The target is a tail assembly chaperone from Alphaproteobacteria, possibly just one domain of it: MTKEQVTQVATDEFDLTELDAADEDVMVVKRNDGTETGWKWTFAGPGHPKTIEQSNRLARERLRREKEQEQAQVNGKKWKAPDETPNEVLERNVRLVVERLLGWSPIKMNGQDHPFSPENAKALLTDRRKGTLLIQSLEFLGDDAAFTQRSENS

The starting binder is a nanobody: QVQLVESGGGSVQAGGSLRLSCAASGRTYILDYMAWFRQAPGKERENVAVIEWSGGSTYYAESVKGRFTISRDNAKNTVYLQMNSLKPEDTAVYYCAATLGLVPPGPGEYYYFYWGQGTQVTVSS

The site combines helical surfaces, including target residues Leu58, Arg92, Leu138 and Glu139, with a loop running from Lys78 to Thr85. The nanobody meets it mainly through its CDR1 and CDR3 loops. Numbering runs sequentially along each chain, with no antibody scheme. Every structure and every verdict on binding here is computed, not measured. Each round makes substitutions in the binder and compares the result with the incumbent, the best design so far.

What happens with Arg27→His in CDR1 and Pro105→Tyr in CDR3? The result is a large predicted loss. Arg27 forms a salt bridge with the target's Asp143, while Pro105 grazes its Trp79 and Ala81. The variant cannot be placed reliably, so its contacts are unknown. Histidine is mostly uncharged and tyrosine lacks proline's backbone constraint, so either could contribute.

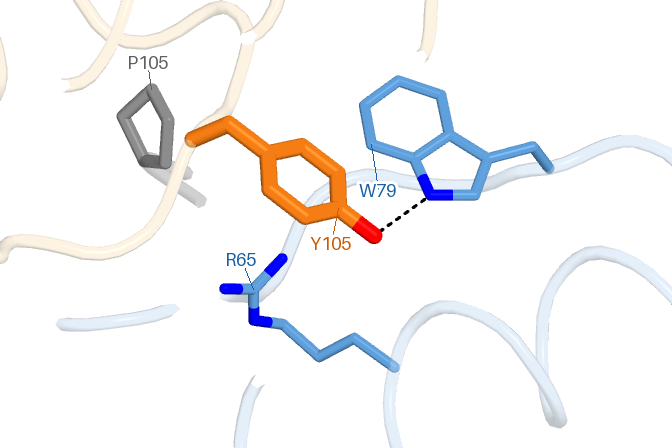
Pro105→Tyr near target Arg65 and Trp79, with the old side chain gray, the new one orange and target residues blue. In every panel, a dashed line is a polar contact in that particular model; a bond that most other predictions lack is treated as absent in the text.

How do Val103→Ser and Tyr111→Phe, both in CDR3, fare? They underperform in silico, and the binding mode becomes uncertain. Val103 rests against the target's Arg92, and Tyr111 hydrogen-bonds to its Glu84 and the backbone of Pro82. Serine offers less nonpolar surface and phenylalanine has no hydroxyl, which may explain the loss.

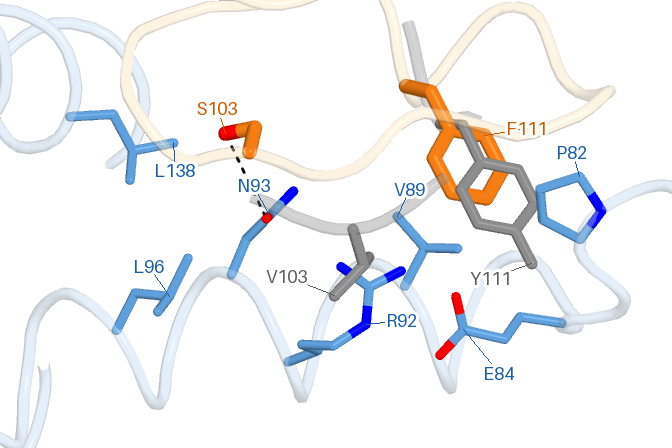
Tyr111→Phe and Val103→Ser with target Pro82, Glu84, Val89 and Arg92.

What about Ile30→Trp in CDR1 with Tyr111→Arg? A predicted loss follows, with no dependable model of the complex. Ile30 lies against the target's Gly142, where tryptophan may be too bulky. Arginine could in principle pair with target Glu84, but it gives up the ring that covers Glu84 and Val89.

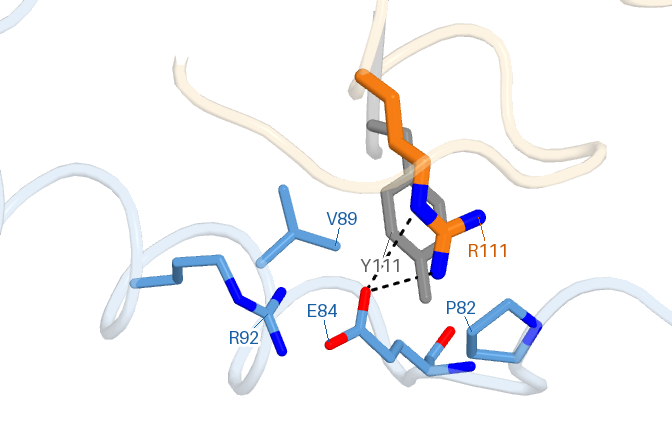
Tyr111→Arg with target Pro82, Glu84, Val89 and Arg92.

How does CDR3 respond to Leu102→Ile and Phe113→Trp? The pair underperforms badly in silico and leaves the placement unresolved. Leu102 touches the target's Leu58 and Leu96, and Phe113 its Ile135 and Leu138. Both replacements remain hydrophobic, so the trouble may be shape: isoleucine branches nearer the backbone and tryptophan is larger.

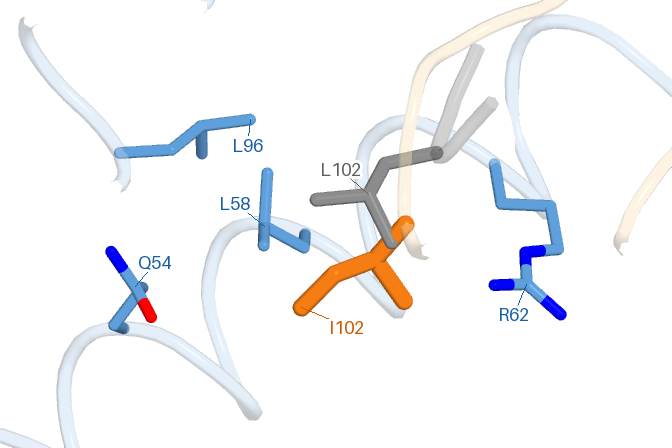
Leu102→Ile among target Gln54, Leu58, Arg62 and Leu96.

What comes of Arg27→Pro, Glu52→Gln in CDR2, and Pro105→Val? The predicted loss is large, and no trustworthy arrangement emerges. The charge that pairs with target Asp143 disappears, while Glu52 has no steady contact to lose. Adding a proline to one loop and removing one from another could reshape both.

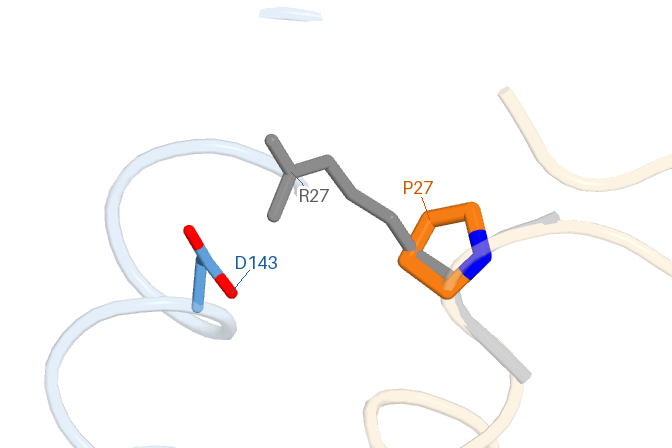
Arg27→Pro beside target Asp143, with the variant laid onto the incumbent's pose.

Where do Asp32→Trp in CDR1 and Pro105→Ser lead? They bring a steep predicted loss and an uncertain complex. Tryptophan cannot keep Asp32's salt bridge to the target's Arg62. Pro105 has now been replaced by large, branched and small residues, always in losing company, which suggests without proving that its rigidity matters.

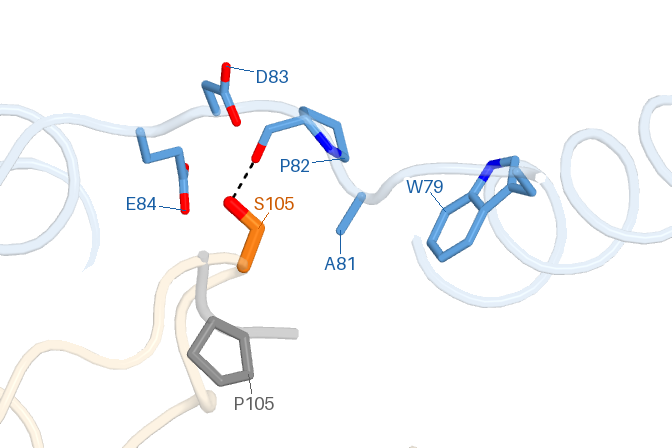
Pro105→Ser beside target Trp79, Ala81, Pro82, Asp83 and Glu84.

What is the effect of Ser57→Ala in CDR2 with Tyr110→Arg in CDR3? The variant falls far behind in silico and cannot be positioned with confidence. Ser57 only brushes the target's Gln69, whereas Tyr110 hydrogen-bonds to the backbone of its Glu84 and lies across Thr85, Pro86 and Val89. Losing that broad ring contact seems the likelier cause.

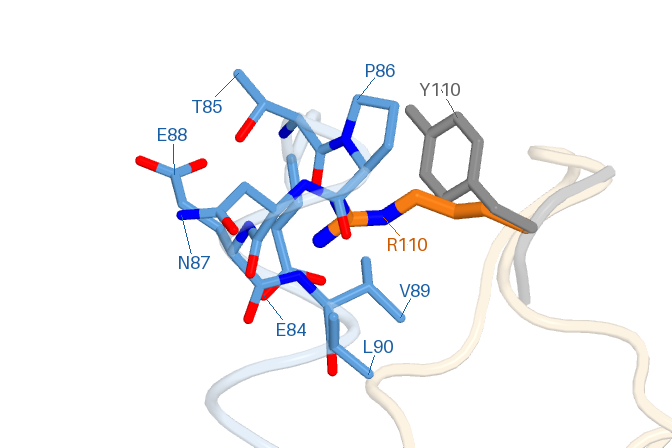
Tyr110→Arg near target Glu84, Thr85, Pro86 and Val89, with the variant laid onto the incumbent's pose.

How do Tyr29→Glu and Leu31→Ser in CDR1 combine with Tyr114→His in CDR3? They give a large predicted loss, with no settled binding mode. Tyr29 and Tyr114 hydrogen-bond to the target's Asp143 and Glu139 respectively, and Leu31 has no steady partner. Glutamate may be repelled by this acidic patch, and histidine may not reach as far as tyrosine.

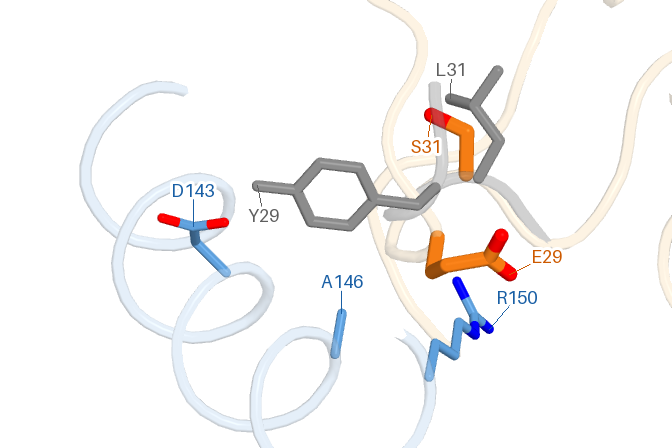
Tyr29→Glu and Leu31→Ser near target Asp143, Ala146 and Arg150, with the variant laid onto the incumbent's pose.

What do Leu100→Ile and Leu102→Gln do in CDR3? They produce a predicted gain, and this variant replaces the starting design as the incumbent. Ile100 keeps the target's Leu138 but lets go of Glu139, and Gln102 keeps Leu58 but lets go of Leu96. The contacts do not explain the gain, though position 102 evidently tolerates a polar tip.

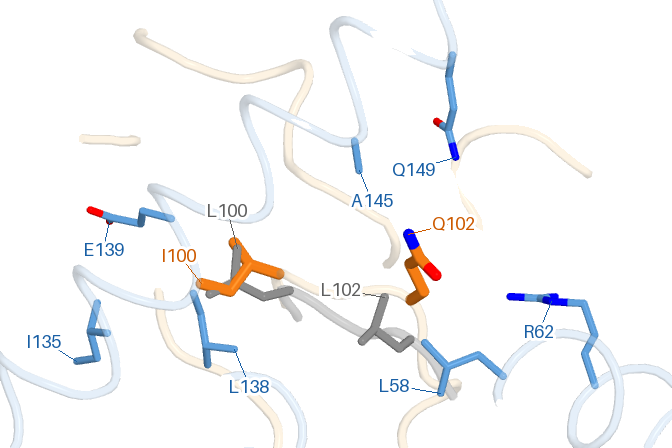
Leu102→Gln and Leu100→Ile with target Leu58, Arg62, Leu138 and Glu139.

What follows from Gly101→Ser and Pro107→Lys, also in CDR3? The pair underperforms the incumbent in silico. Ser101, like the glycine, finds no steady partner, and Lys107 skims the target's Ala81 and Pro82 just as proline does. Elsewhere, binder Tyr29 stops packing against target Asp143. Removing the proline may loosen the loop, but the local contacts say little.

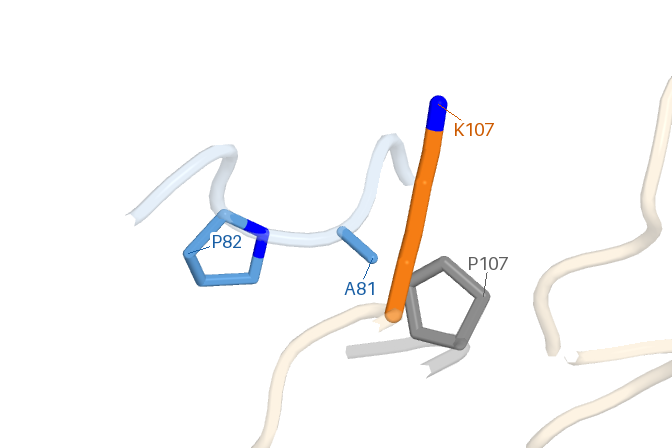
Pro107→Lys beside target Ala81 and Pro82.

And if Gly101→Ser comes with Asp32→Tyr and, in CDR3, Thr99→Ser? The predicted gain is large, and all three pass into the new incumbent. The nanobody shifts, and Ser101 now hydrogen-bonds to the target's Asn93. Asp32, which by this stage has no steady contact, gives way to a tyrosine that grazes target Gly142. Position 99 has no steady partner either way.

In the shifted pose, binder Val103 reaches target Leu96, the backbone of binder Pro104 hydrogen-bonds to target Arg65, and framework Glu62 meets target Lys78. The benefit may come from this wider reseating, since Ser101 makes no such bond in the previous round.

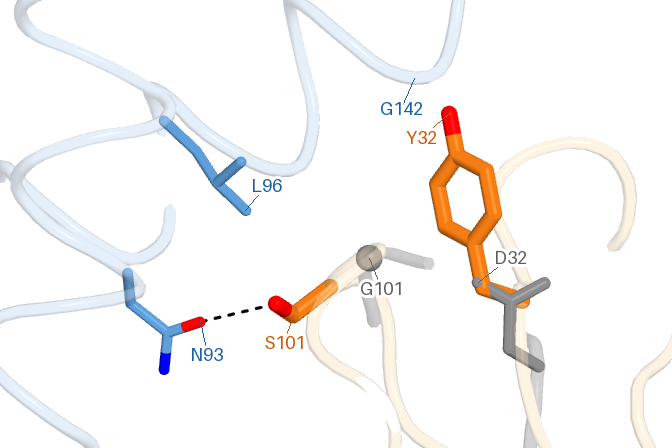
Gly101→Ser and Asp32→Tyr with target Asn93, Leu96 and Gly142.

How do Arg27→Glu and Phe113→Gln compare? Together they outperform the incumbent in silico and are carried forward. Glu27 gives up the salt bridge to target Asp143, and Gln113 keeps target Ile135 but loses Leu138. Meanwhile CDR1 finds other partners: Thr28 hydrogen-bonds to Asp143, and Tyr29 bonds to and leans on the target's Glu139, which Ile30 releases. These new bonds may outweigh the losses. The salt bridge is dispensable here, so it may not explain the earlier losses involving position 27.

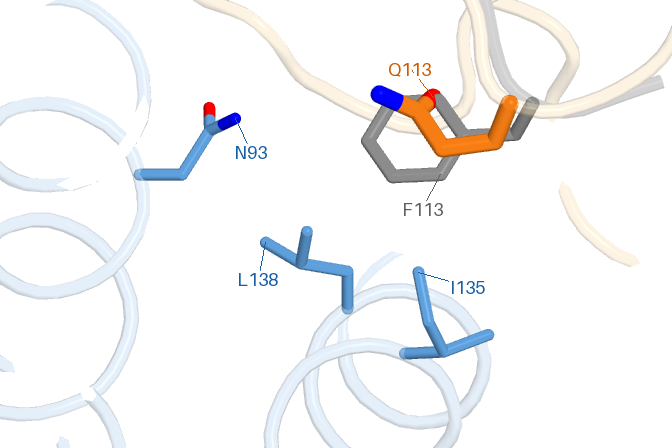
Phe113→Gln with target Asn93, Ile135 and Leu138.

What about Tyr29→Arg, with Gln102→Gly and Pro104→Tyr in CDR3? A heavy predicted loss results, and the complex is no longer well defined. Tyr29 spans the target's Glu139, Gly142 and Asp143, Gln102 touches its Leu58, and Pro104 sits against its Glu61 and Arg65. Arginine complements the acidic patch in charge, but a ring contact is lost, and the other two substitutions probably make CDR3 floppier.

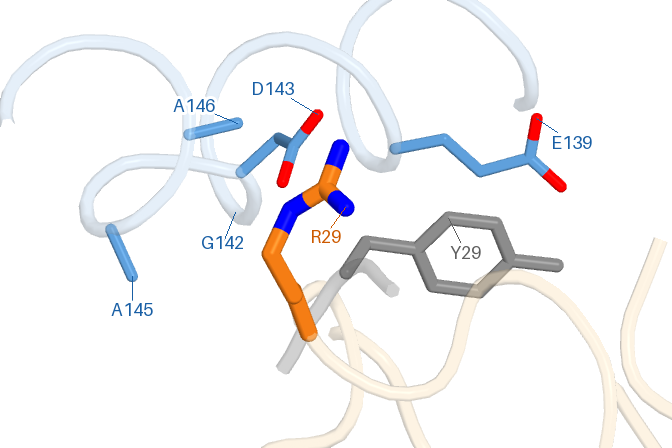
Tyr29→Arg near target Glu139, Gly142 and Asp143, with the variant laid onto the incumbent's pose.

What happens when Ile100→Leu accompanies Val103→Thr? In silico, the variant underperforms by a wide margin. Leu100 adds the target's Ile135 to the Leu138 and Glu139 that Ile100 now touches. Thr103 gains a hydrogen bond to target Arg92 but loses Leu96. In CDR1, Ile30 regains Glu139, while Thr28 and Tyr29 lose their new hydrogen bonds. The local additions apparently cannot repay those bonds and the nonpolar contact with Leu96.

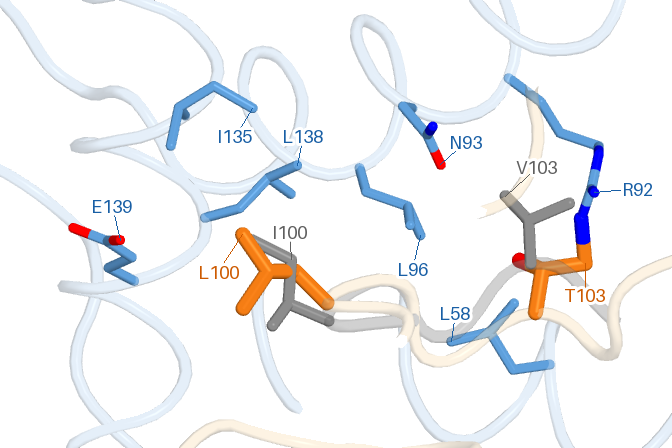
Ile100→Leu and Val103→Thr with target Arg92, Leu96, Ile135, Leu138 and Glu139.

How does the design take Ile30→Leu, Tyr110→Asp and Tyr111→Ser? It suffers a large predicted loss. Leu30 rests on the target's Gly142 without Ile30's backbone hydrogen bond to it. Both tyrosines' bonds to target Glu84 vanish, with Asp110 only brushing Pro86 and Arg128, and Ser111 only Val89. The nanobody shifts, and Thr28 and Tyr29 lose their hydrogen bonds too. Short polar side chains seem unable to cover the surface the rings do.

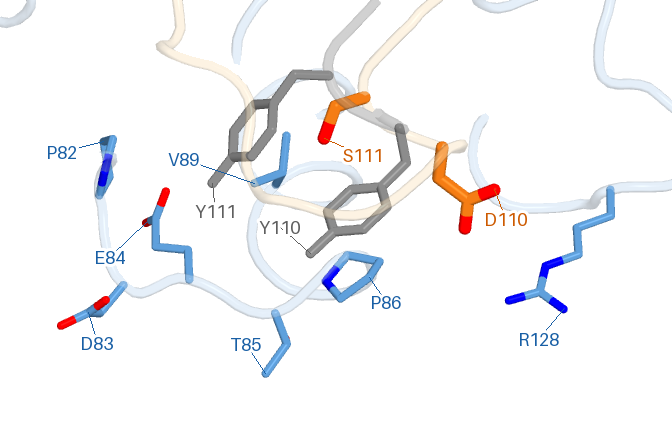
Tyr110→Asp and Tyr111→Ser with target Glu84, Pro86, Val89 and Arg128.

What do Ile100→Gly and Ser101→Arg bring? The predicted loss is severe, and the variant has no reliable placement. Glycine removes the side chain that meets the target's Leu138 and Glu139. Arginine may be too long for the spot where serine bonds to target Asn93.

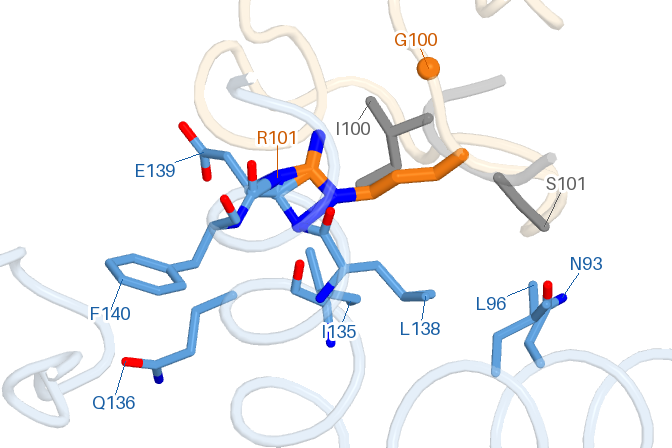
Ser101→Arg and Ile100→Gly with target Asn93, Leu96, Leu138 and Glu139.

How does Tyr110→Arg fare alongside Gly106→Asn in CDR3? This pairing underperforms sharply in silico, leaving the binding mode in doubt. Gly106 lies lightly against the target's Ala81 and Pro82, and a side chain there could disturb the turn. Still, every variant lacking Tyr110 has done much worse, which points to its ring over target Pro86 and Val89.

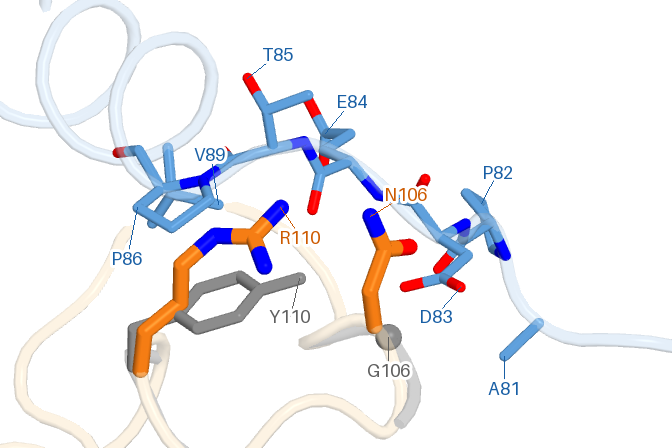
Tyr110→Arg and Gly106→Asn along target Ala81 to Pro86 and Val89, with the variant laid onto the incumbent's pose.

What is the outcome of Tyr32→Phe with Tyr59→Ser in CDR2? It is a large predicted loss, with no convincing model of the complex. Tyr32 now packs against the target's Gly142, and Tyr59 against its Trp79. Phenylalanine drops only a hydroxyl whereas serine drops a whole ring, making position 59 the more natural suspect, though the two are not tested apart.

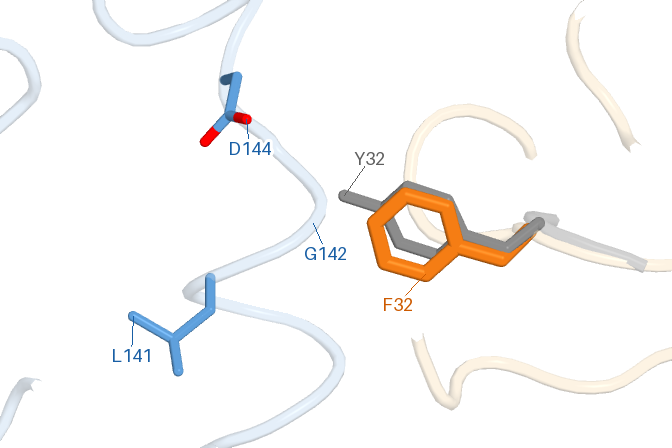
Tyr32→Phe near target Leu141, Gly142 and Asp144, with the variant laid onto the incumbent's pose.

The best design overall carries Arg27→Glu, Asp32→Tyr, Thr99→Ser, Leu100→Ile, Gly101→Ser, Leu102→Gln and Phe113→Gln. It far outperforms the start in silico, and its interface is predicted with confidence.

Its sequence is: QVQLVESGGGSVQAGGSLRLSCAASGETYILYYMAWFRQAPGKERENVAVIEWSGGSTYYAESVKGRFTISRDNAKNTVYLQMNSLKPEDTAVYYCAASISQVPPGPGEYYYQYWGQGTQVTVSS

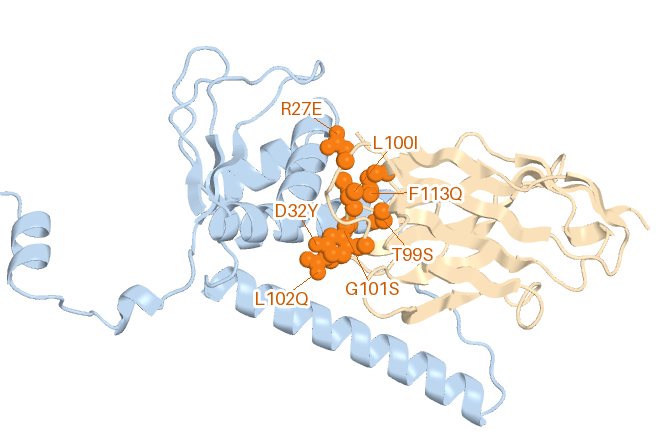
The whole final complex, with the target pale blue, the binder pale orange and side chains that differ from the start as orange spheres.

What, then, does this target want? No substitution is tested alone, so the lessons rest on combinations. The predictions favor binder tyrosines at 110 and 111, hydrogen-bonding to target Glu84 and covering Pro86 and Val89, and another at 59 against Trp79. Along the helices, they favor compact side chains in CDR3: Ile100 on Leu138, Ser101 bonding to Asn93, and nonpolar Val103 on Arg92 and Leu96. Binder Pro104 and Pro105 present their backbone to target Arg65, while glutamine serves at 102 and 113, beside Leu58 and Ile135.

At the target's acidic Glu139 and Asp143, the models favor neutral hydrogen-bond donors, namely binder Thr28, Tyr29 and Tyr114, with Ile30 and Tyr32 against nearby Gly142. They disfavor variants that replace the interface tyrosines, remove CDR3 prolines, put glycine in place of contacting side chains, or introduce tryptophan at 30, 32 or 113. Above all, the predictions favor keeping CDR1 and CDR3 seated together, since a new local contact can come with lost hydrogen bonds in the other loop.